# Reshaping a nanobody against a streptococcal YCII-related protein

A histidine on one helix of the target, a YCII-related domain-containing protein from Streptococcus, touches three side chains of the starting nanobody's CDR2 loop. It belongs to a largely helical site that mixes acidic, polar and hydrophobic residues. All structures and binding effects here are computed, and none has been measured.

Target: MLYLYLMTNKNELTEQLIKDNVEHLKQLDAENKLVLCGSLHDYPGDMVVFNEDCYDQAILIAESDPFIHSGCKTHELRCLEVANQDNHYLL

Starting nanobody: QVQLQESGGGLVQAGGSLRLSCAASGNIYSIYYAGWYRQAPGKERELVAGILSNGLTYYADSVKGRFTISRDNAKNTVYLQMNSLKPEDTAVYYCAVVAATKENPSAVRPYWGQGTQVTVSS

Predicted starting complex, target first:
Amino acid sequence: MLYLYLMTNKNELTEQLIKDNVEHLKQLDAENKLVLCGSLHDYPGDMVVFNEDCYDQAILIAESDPFIHSGCKTHELRCLEVANQDNHYLL
Amino acid sequence: QVQLQESGGGLVQAGGSLRLSCAASGNIYSIYYAGWYRQAPGKERELVAGILSNGLTYYADSVKGRFTISRDNAKNTVYLQMNSLKPEDTAVYYCAVVAATKENPSAVRPYWGQGTQVTVSS
Repeated sequence: MLYLYLMTNKNELTEQLIKDNVEHLKQLDAENKLVLCGSLHDYPGDMVVFNEDCYDQAILIAESDPFIHSGCKTHELRCLEVANQDNHYLL
Repeated sequence: QVQLQESGGGLVQAGGSLRLSCAASGNIYSIYYAGWYRQAPGKERELVAGILSNGLTYYADSVKGRFTISRDNAKNTVYLQMNSLKPEDTAVYYCAVVAATKENPSAVRPYWGQGTQVTVSS
């Protein structure tokens, strides 16, 4: 299933936290679970979109993110249903 | 495959202390995150405390100053020291980790324990 966490900026980041977050994302990417991630242009925060089997697995991924764990960003975890031709959302 | 075994739960009087342990097995390469979660009857599971591999800790507001998370990397064990326990701390406590095994050090995956009951009497 596809999950996302939207992060909102709260406190300043250190260079070490940024490095730690990059390693978190690389680990997720190495498992072919990372779909996309990036900073939002018009919102003070970031989004990470990834695959996991269920909410219980997804919440551990989100809460292990150094940005979330440190409290430097708040987060909201959501399950996403992809709209495509096969599920008739794009009729 | 990583397996988690919690221990140290039980019945304790309000104001008392307990120490939970979570032993991780399965040829561990590294534990990148460990967390203690709890679920009281009729409530959603909540994160109580977490620790990253660099030692950075998180605590829920309801337990700050009373609970301490720690880890012993040599034993692949995570601890939760719970002091000044209150009846509202009564719950099943679950250990969880995000970890990799030596067979595949790049395969970082989440794992849950089966839980241990903590009951705080008034």

Numbering runs sequentially along each chain. Every swap is in the nanobody, and each mutant is compared with the parent sequence, the best design up to that point.

## 1. P110→F

Q: What does phenylalanine do at position 110 in CDR3?

A: It is predicted to weaken binding greatly. Proline nestles against target Q57, L60 and I61, with a backbone hydrogen bond to Q57. The mutant has no reliable pose, perhaps because the ring is too bulky or the loop needs proline's rigidity.

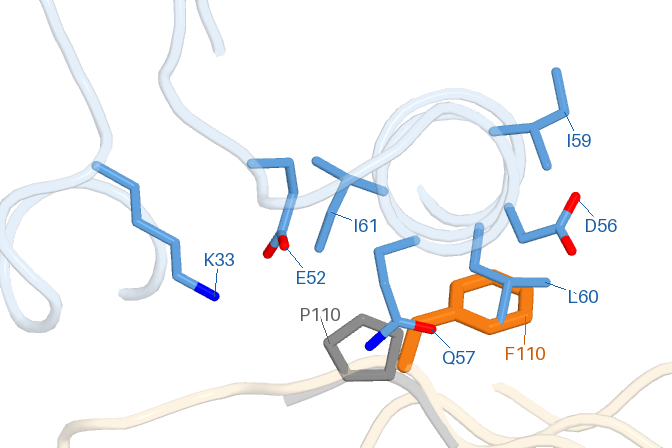
P110→F laid onto the parent's pose near target Q57, L60 and I61, with the old side chain gray, the new orange and the target blue. The close-ups each come from a single predicted structure, whose polar contacts are dashed; some don't hold up in repeat predictions, and the text doesn't count them.

## 2. V98→I

Q: How does one extra carbon in CDR3 fare?

A: Predicted binding is sharply reduced. Valine touches target L60 and S64, while isoleucine keeps only L60. Contacts appear elsewhere, but nanobody L52 loses target S64 and P110 loses target I61, suggesting that the extra bulk shifts the fit.

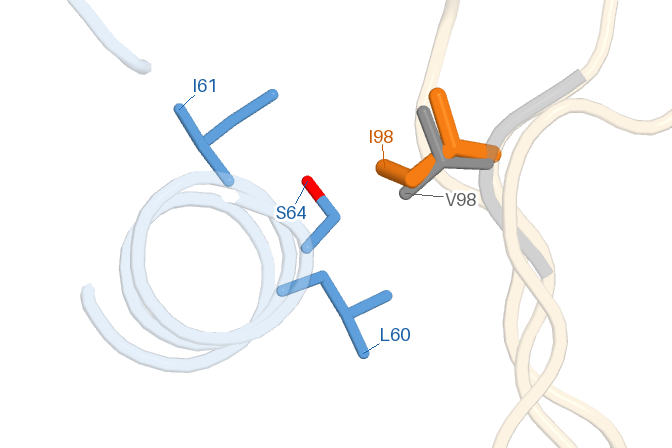
V98→I beside target L60, I61 and S64.

## 3. L52→S

Q: What happens with serine at this CDR2 position?

A: The calculation strongly disfavors it. Leucine lies against target S64, P66 and H69, and the mutant finds no convincing pose. Small, polar serine probably cannot cover that surface.

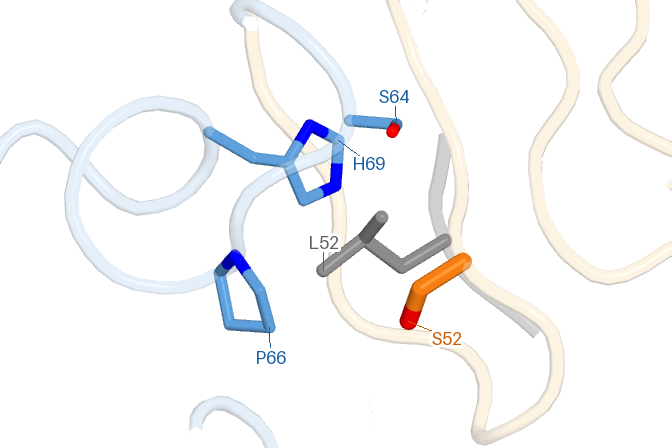
L52→S beside target S64, P66 and H69.

## 4. Y58→R

Q: How does arginine compare with this CDR2 tyrosine?

A: Predicted binding is improved, and R58 joins the parent sequence. Both side chains rest on target H69, so the contacts do not explain the gain. Positive charge may suit this acidic target, though no new salt bridge appears.

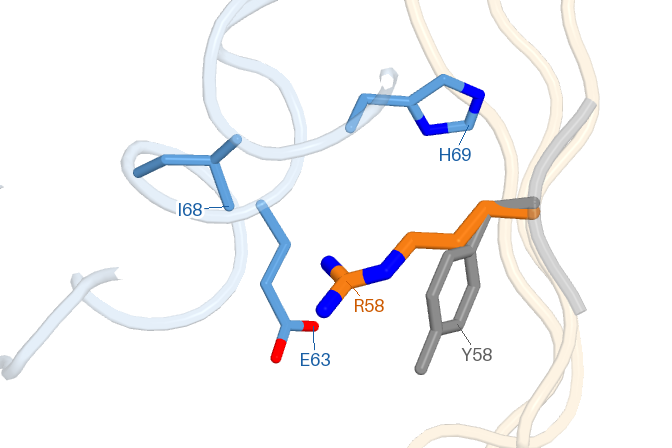
Y58→R near target E63, I68 and H69.

## 5. L52→R

Q: What about arginine at position 52?

A: This mutant is a far poorer predicted binder. Arginine forms a salt bridge with target E63 and a hydrogen bond with H75, but abandons leucine's contacts with S64, P66 and H69. Together with the serine result, this suggests a need for hydrophobic packing.

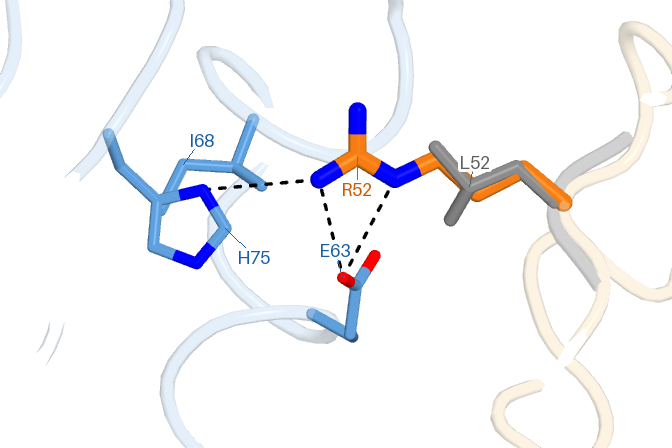
L52→R near target E63, I68 and H75, with the old binder laid onto the new pose.

## 6. V108→T + P110→Y

Q: What comes of two hydroxyl-bearing side chains in CDR3?

A: The pair is predicted to impair binding severely. Valine touches target Q27 and proline touches Q57, L60 and I61, but the mutant cannot be placed reliably. Tyrosine may repeat phenylalanine's problem at 110, though neither swap is isolated here.

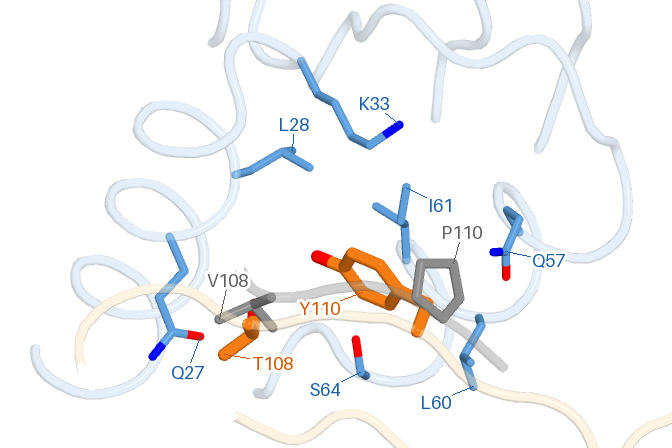
V108→T + P110→Y near target Q27, Q57, L60 and I61.

## 7. A107→K

Q: What does lysine do at this CDR3 position?

A: Predicted binding is essentially unchanged, and alanine stays. Lysine leans on target E31, which alanine only grazes, but forms no salt bridge. Nanobody R109 also comes near the like-charged target K33, possibly offsetting any gain.

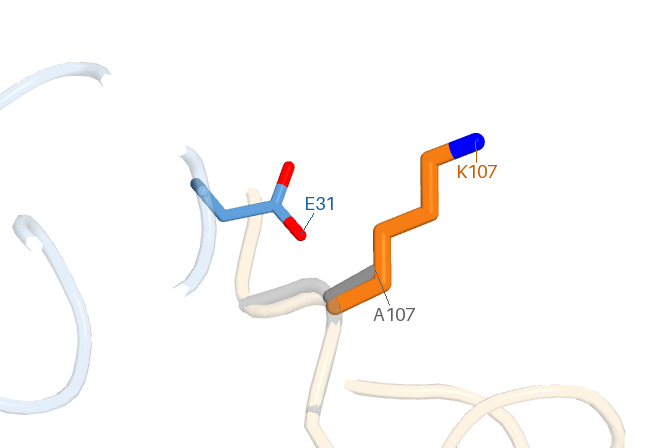
A107→K beside target E31.

## 8. A107→L

Q: And leucine in the same place?

A: It is disfavored by the calculation. Leucine also makes fuller contact with target E31, and nanobody R58 gains a hydrogen bond to the backbone of target I68. A greasy side chain may be a poor neighbor for a carboxylate.

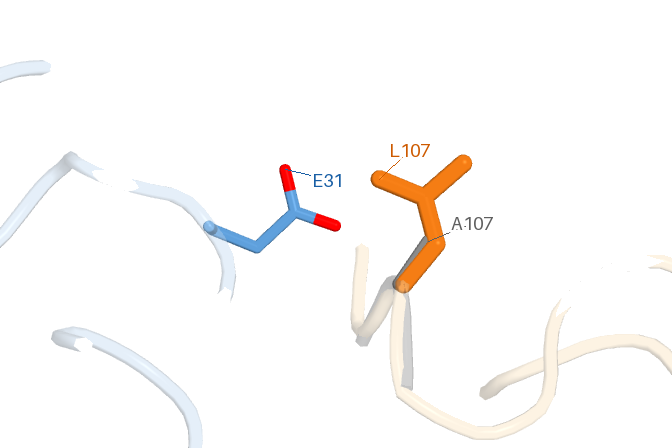
A107→L beside target E31.

## 9. L56→Y

Q: How does an aromatic ring fare at CDR2 position 56?

A: It is predicted to weaken binding. The backbone hydrogen bond to target H69 survives, but leucine's packing against H69 and S70 disappears. That loss apparently outweighs a new hydrogen bond from nanobody R58 to the target's I68 backbone.

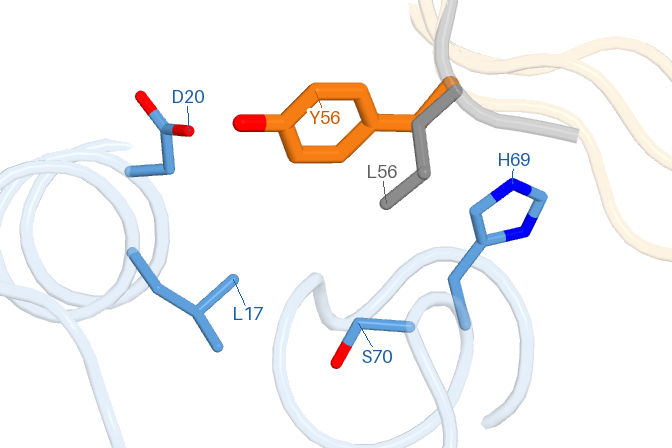
L56→Y near target D20, H69 and S70.

## 10. V108→I

Q: What does an extra carbon do at CDR3 position 108?

A: The mutant is a better predicted binder and becomes the parent sequence. Isoleucine keeps valine's contact with target Q27, while nanobody Y32 gains a hydrogen bond to Q27 and A107 settles against target A30 and E31. The larger side chain may seat the loop better.

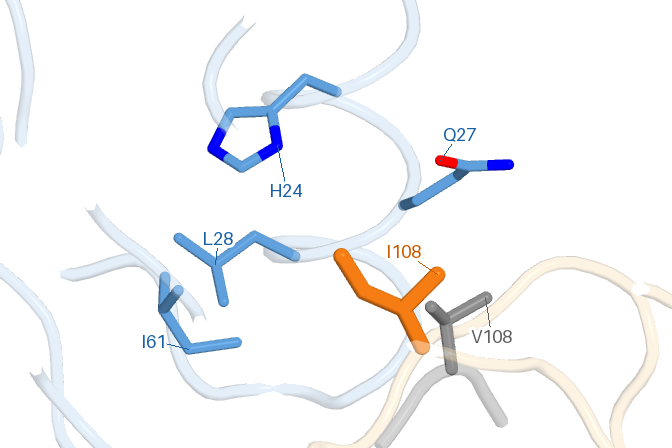
V108→I among target H24, Q27, L28 and I61.

## 11. I108→F

Q: What if position 108 grows again?

A: Predicted binding holds about level, so isoleucine remains. Phenylalanine reaches beyond target Q27 to H24, L28 and I61, and adds a backbone hydrogen bond to K33. Losses elsewhere may cancel this: Y32's hydrogen bond to target Q27, V98's contact with target S64 and A107's with target A30.

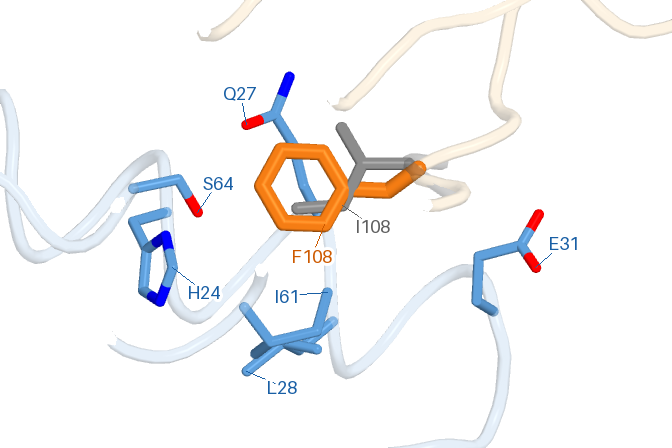
I108→F among target H24, Q27, L28 and I61.

## 12. R58→N

Q: How does asparagine compare with arginine in CDR2?

A: The calculation finds little difference, and R58 is kept. Asparagine retains the contact with target H69 and hydrogen-bonds to its side chain and backbone, while nanobody Y32 trades target Q27 for S64. Positive charge therefore seems optional here.

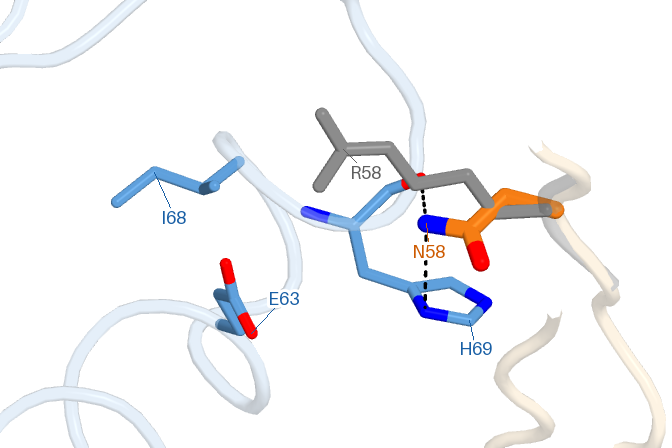
R58→N near target E63, I68 and H69.

## 13. T101→R + A107→G

Q: What follows when CDR3 gains an arginine and a glycine?

A: The pair is predicted to strengthen binding, and both swaps carry forward. Threonine has no consistent target contact, whereas R101 forms a salt bridge with target E31. Glycine only brushes target A30 and E31, where alanine sat closely, perhaps making room for arginine. Nanobody Y32 exchanges its hydrogen bond to target Q27 for bonds to H24 and the S64 backbone. Neither swap can be credited alone.

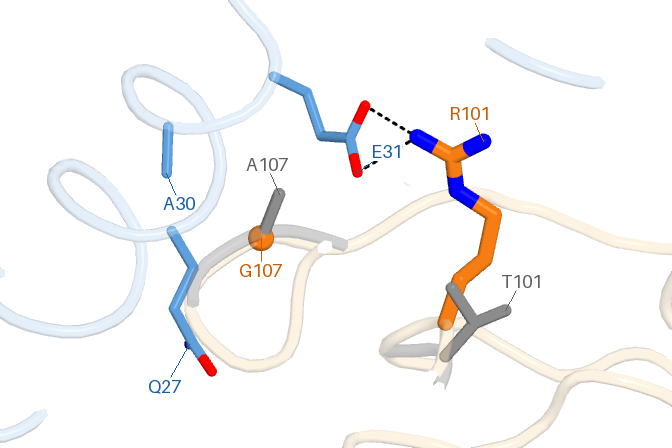
T101→R + A107→G near target Q27, A30 and E31.

## 14. Y32→N + G107→N

Q: What do asparagines in CDR1 and CDR3 do together?

A: Predicted binding is reduced. Tyrosine's contacts with target H24, Q27 and S64 shrink to a hydrogen bond with Q27. N107 touches target A30 and hydrogen-bonds to E31, but nanobody R101 loses its salt bridge and N104 its bond to the target's A30 backbone. Either swap could be responsible.

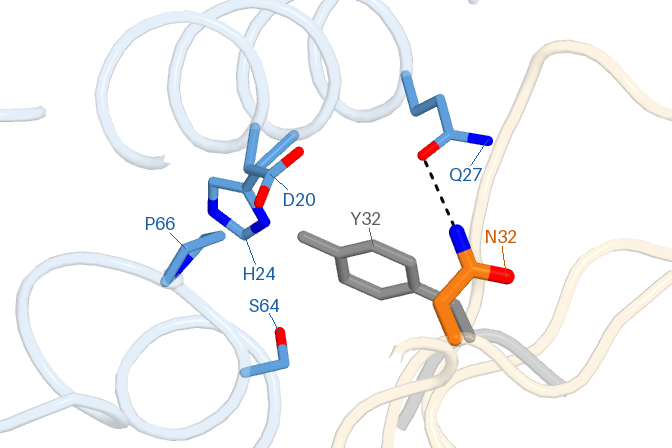
Y32→N, one of the two swaps, near target H24, Q27 and S64.

## 15. G50→E + L56→T

Q: How do two polar swaps in CDR2 fare?

A: They are heavily disfavored by the calculation. In the parent, glycine skims target H69 and leucine covers H69 and S70, while the mutant has no dependable pose. Glutamate might repel target E63, or threonine might cover too little.

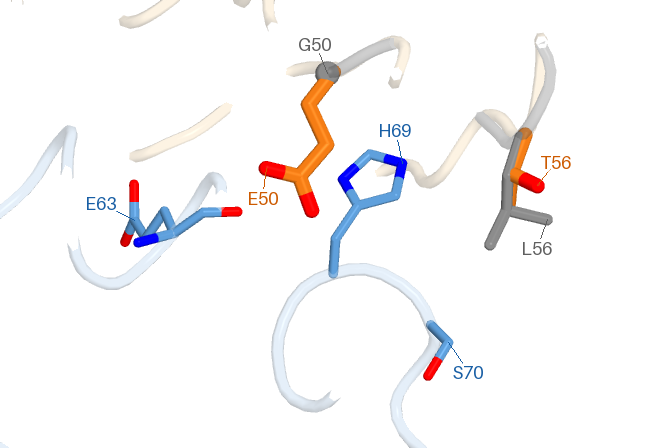
G50→E + L56→T laid onto the parent's pose near target E63, H69 and S70.

## 16. T57→H

Q: What does histidine do at CDR2 position 57?

A: Predicted binding hardly moves, and threonine stays. Both residues only graze target H69, which may explain the tolerance, although nanobody L56 loses its packing against that histidine.

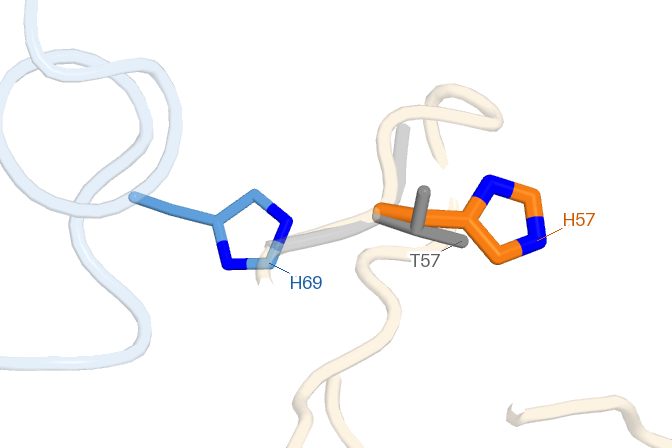
T57→H beside target H69.

## 17. G107→E

Q: What happens with an acid at CDR3 position 107?

A: It is predicted to impair binding greatly. Unlike glycine, glutamate presses a negative charge against target E31. Nanobody R101 loses its salt bridge, and hydrogen bonds vanish from N104 to target A30 and from Y32 to target H24. Repulsion and crowding are both plausible causes.

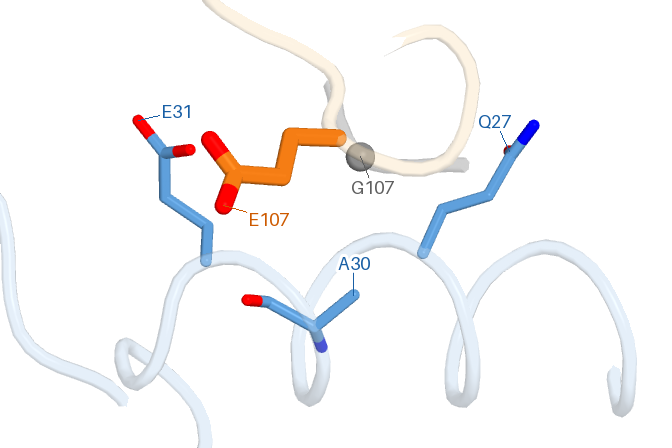
G107→E near target Q27, A30 and E31.

## 18. N104→R

Q: How does another arginine in CDR3 fare?

A: Predicted binding is about the same, so N104 stays. Arginine keeps the hydrogen bond to the target's A30 backbone and replaces the one to E31 with a salt bridge. Since nanobody R101 and R109 already pair with that glutamate, another charge may add little.

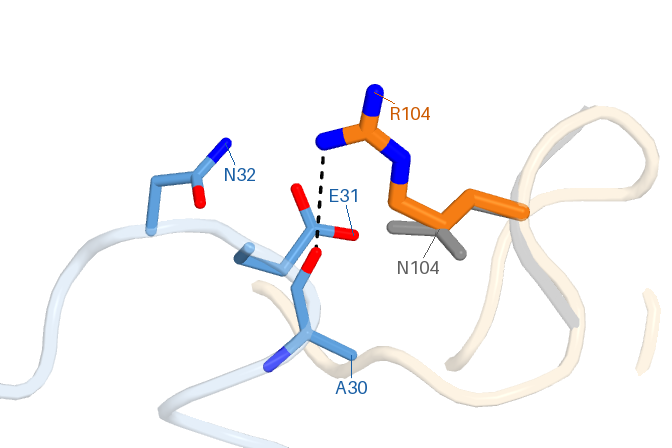
N104→R near target A30, E31 and N32.

## What this target wants

The best design carries Y58→R + T101→R + A107→G + V108→I. It is a far better predicted binder than the start, with a confidently modelled interface.

Final nanobody: QVQLQESGGGLVQAGGSLRLSCAASGNIYSIYYAGWYRQAPGKERELVAGILSNGLTRYADSVKGRFTISRDNAKNTVYLQMNSLKPEDTAVYYCAVVAARKENPSGIRPYWGQGTQVTVSS

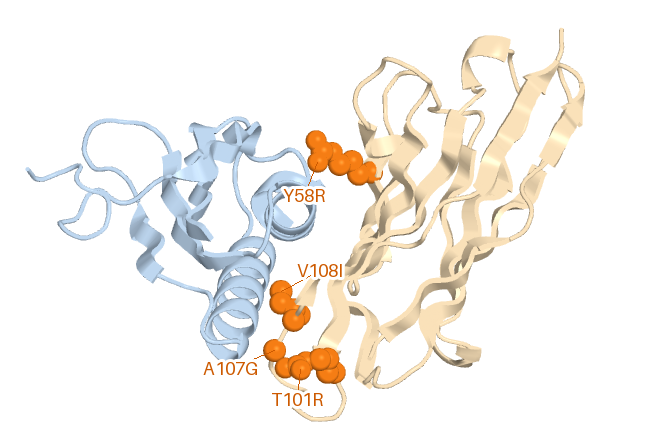
The final complex, with the target pale blue, the nanobody pale orange and the changed side chains as orange spheres.

The predictions favor compact, nonpolar side chains at the core: nanobody V98 and P110 around target L60, and L52 and L56 around target H69. Position 108 does well with isoleucine or phenylalanine beside target Q27, and position 58 with arginine or asparagine beside target H69.

Around that core, the modelled interface uses nanobody Y32 against target H24 and S64, and R101, N104 and R109 against target E31, with glycine leaving space at 107. Framework Y37, R45 and W112 hold target E63, D56 and L60, though these positions are untested.

The calculations argue against extra bulk at nanobody positions 56, 98 and 110, serine or arginine at 52, and leucine or especially glutamate at 107. In these predictions, a new salt bridge or hydrogen bond is worth little if it costs contacts the parent already makes.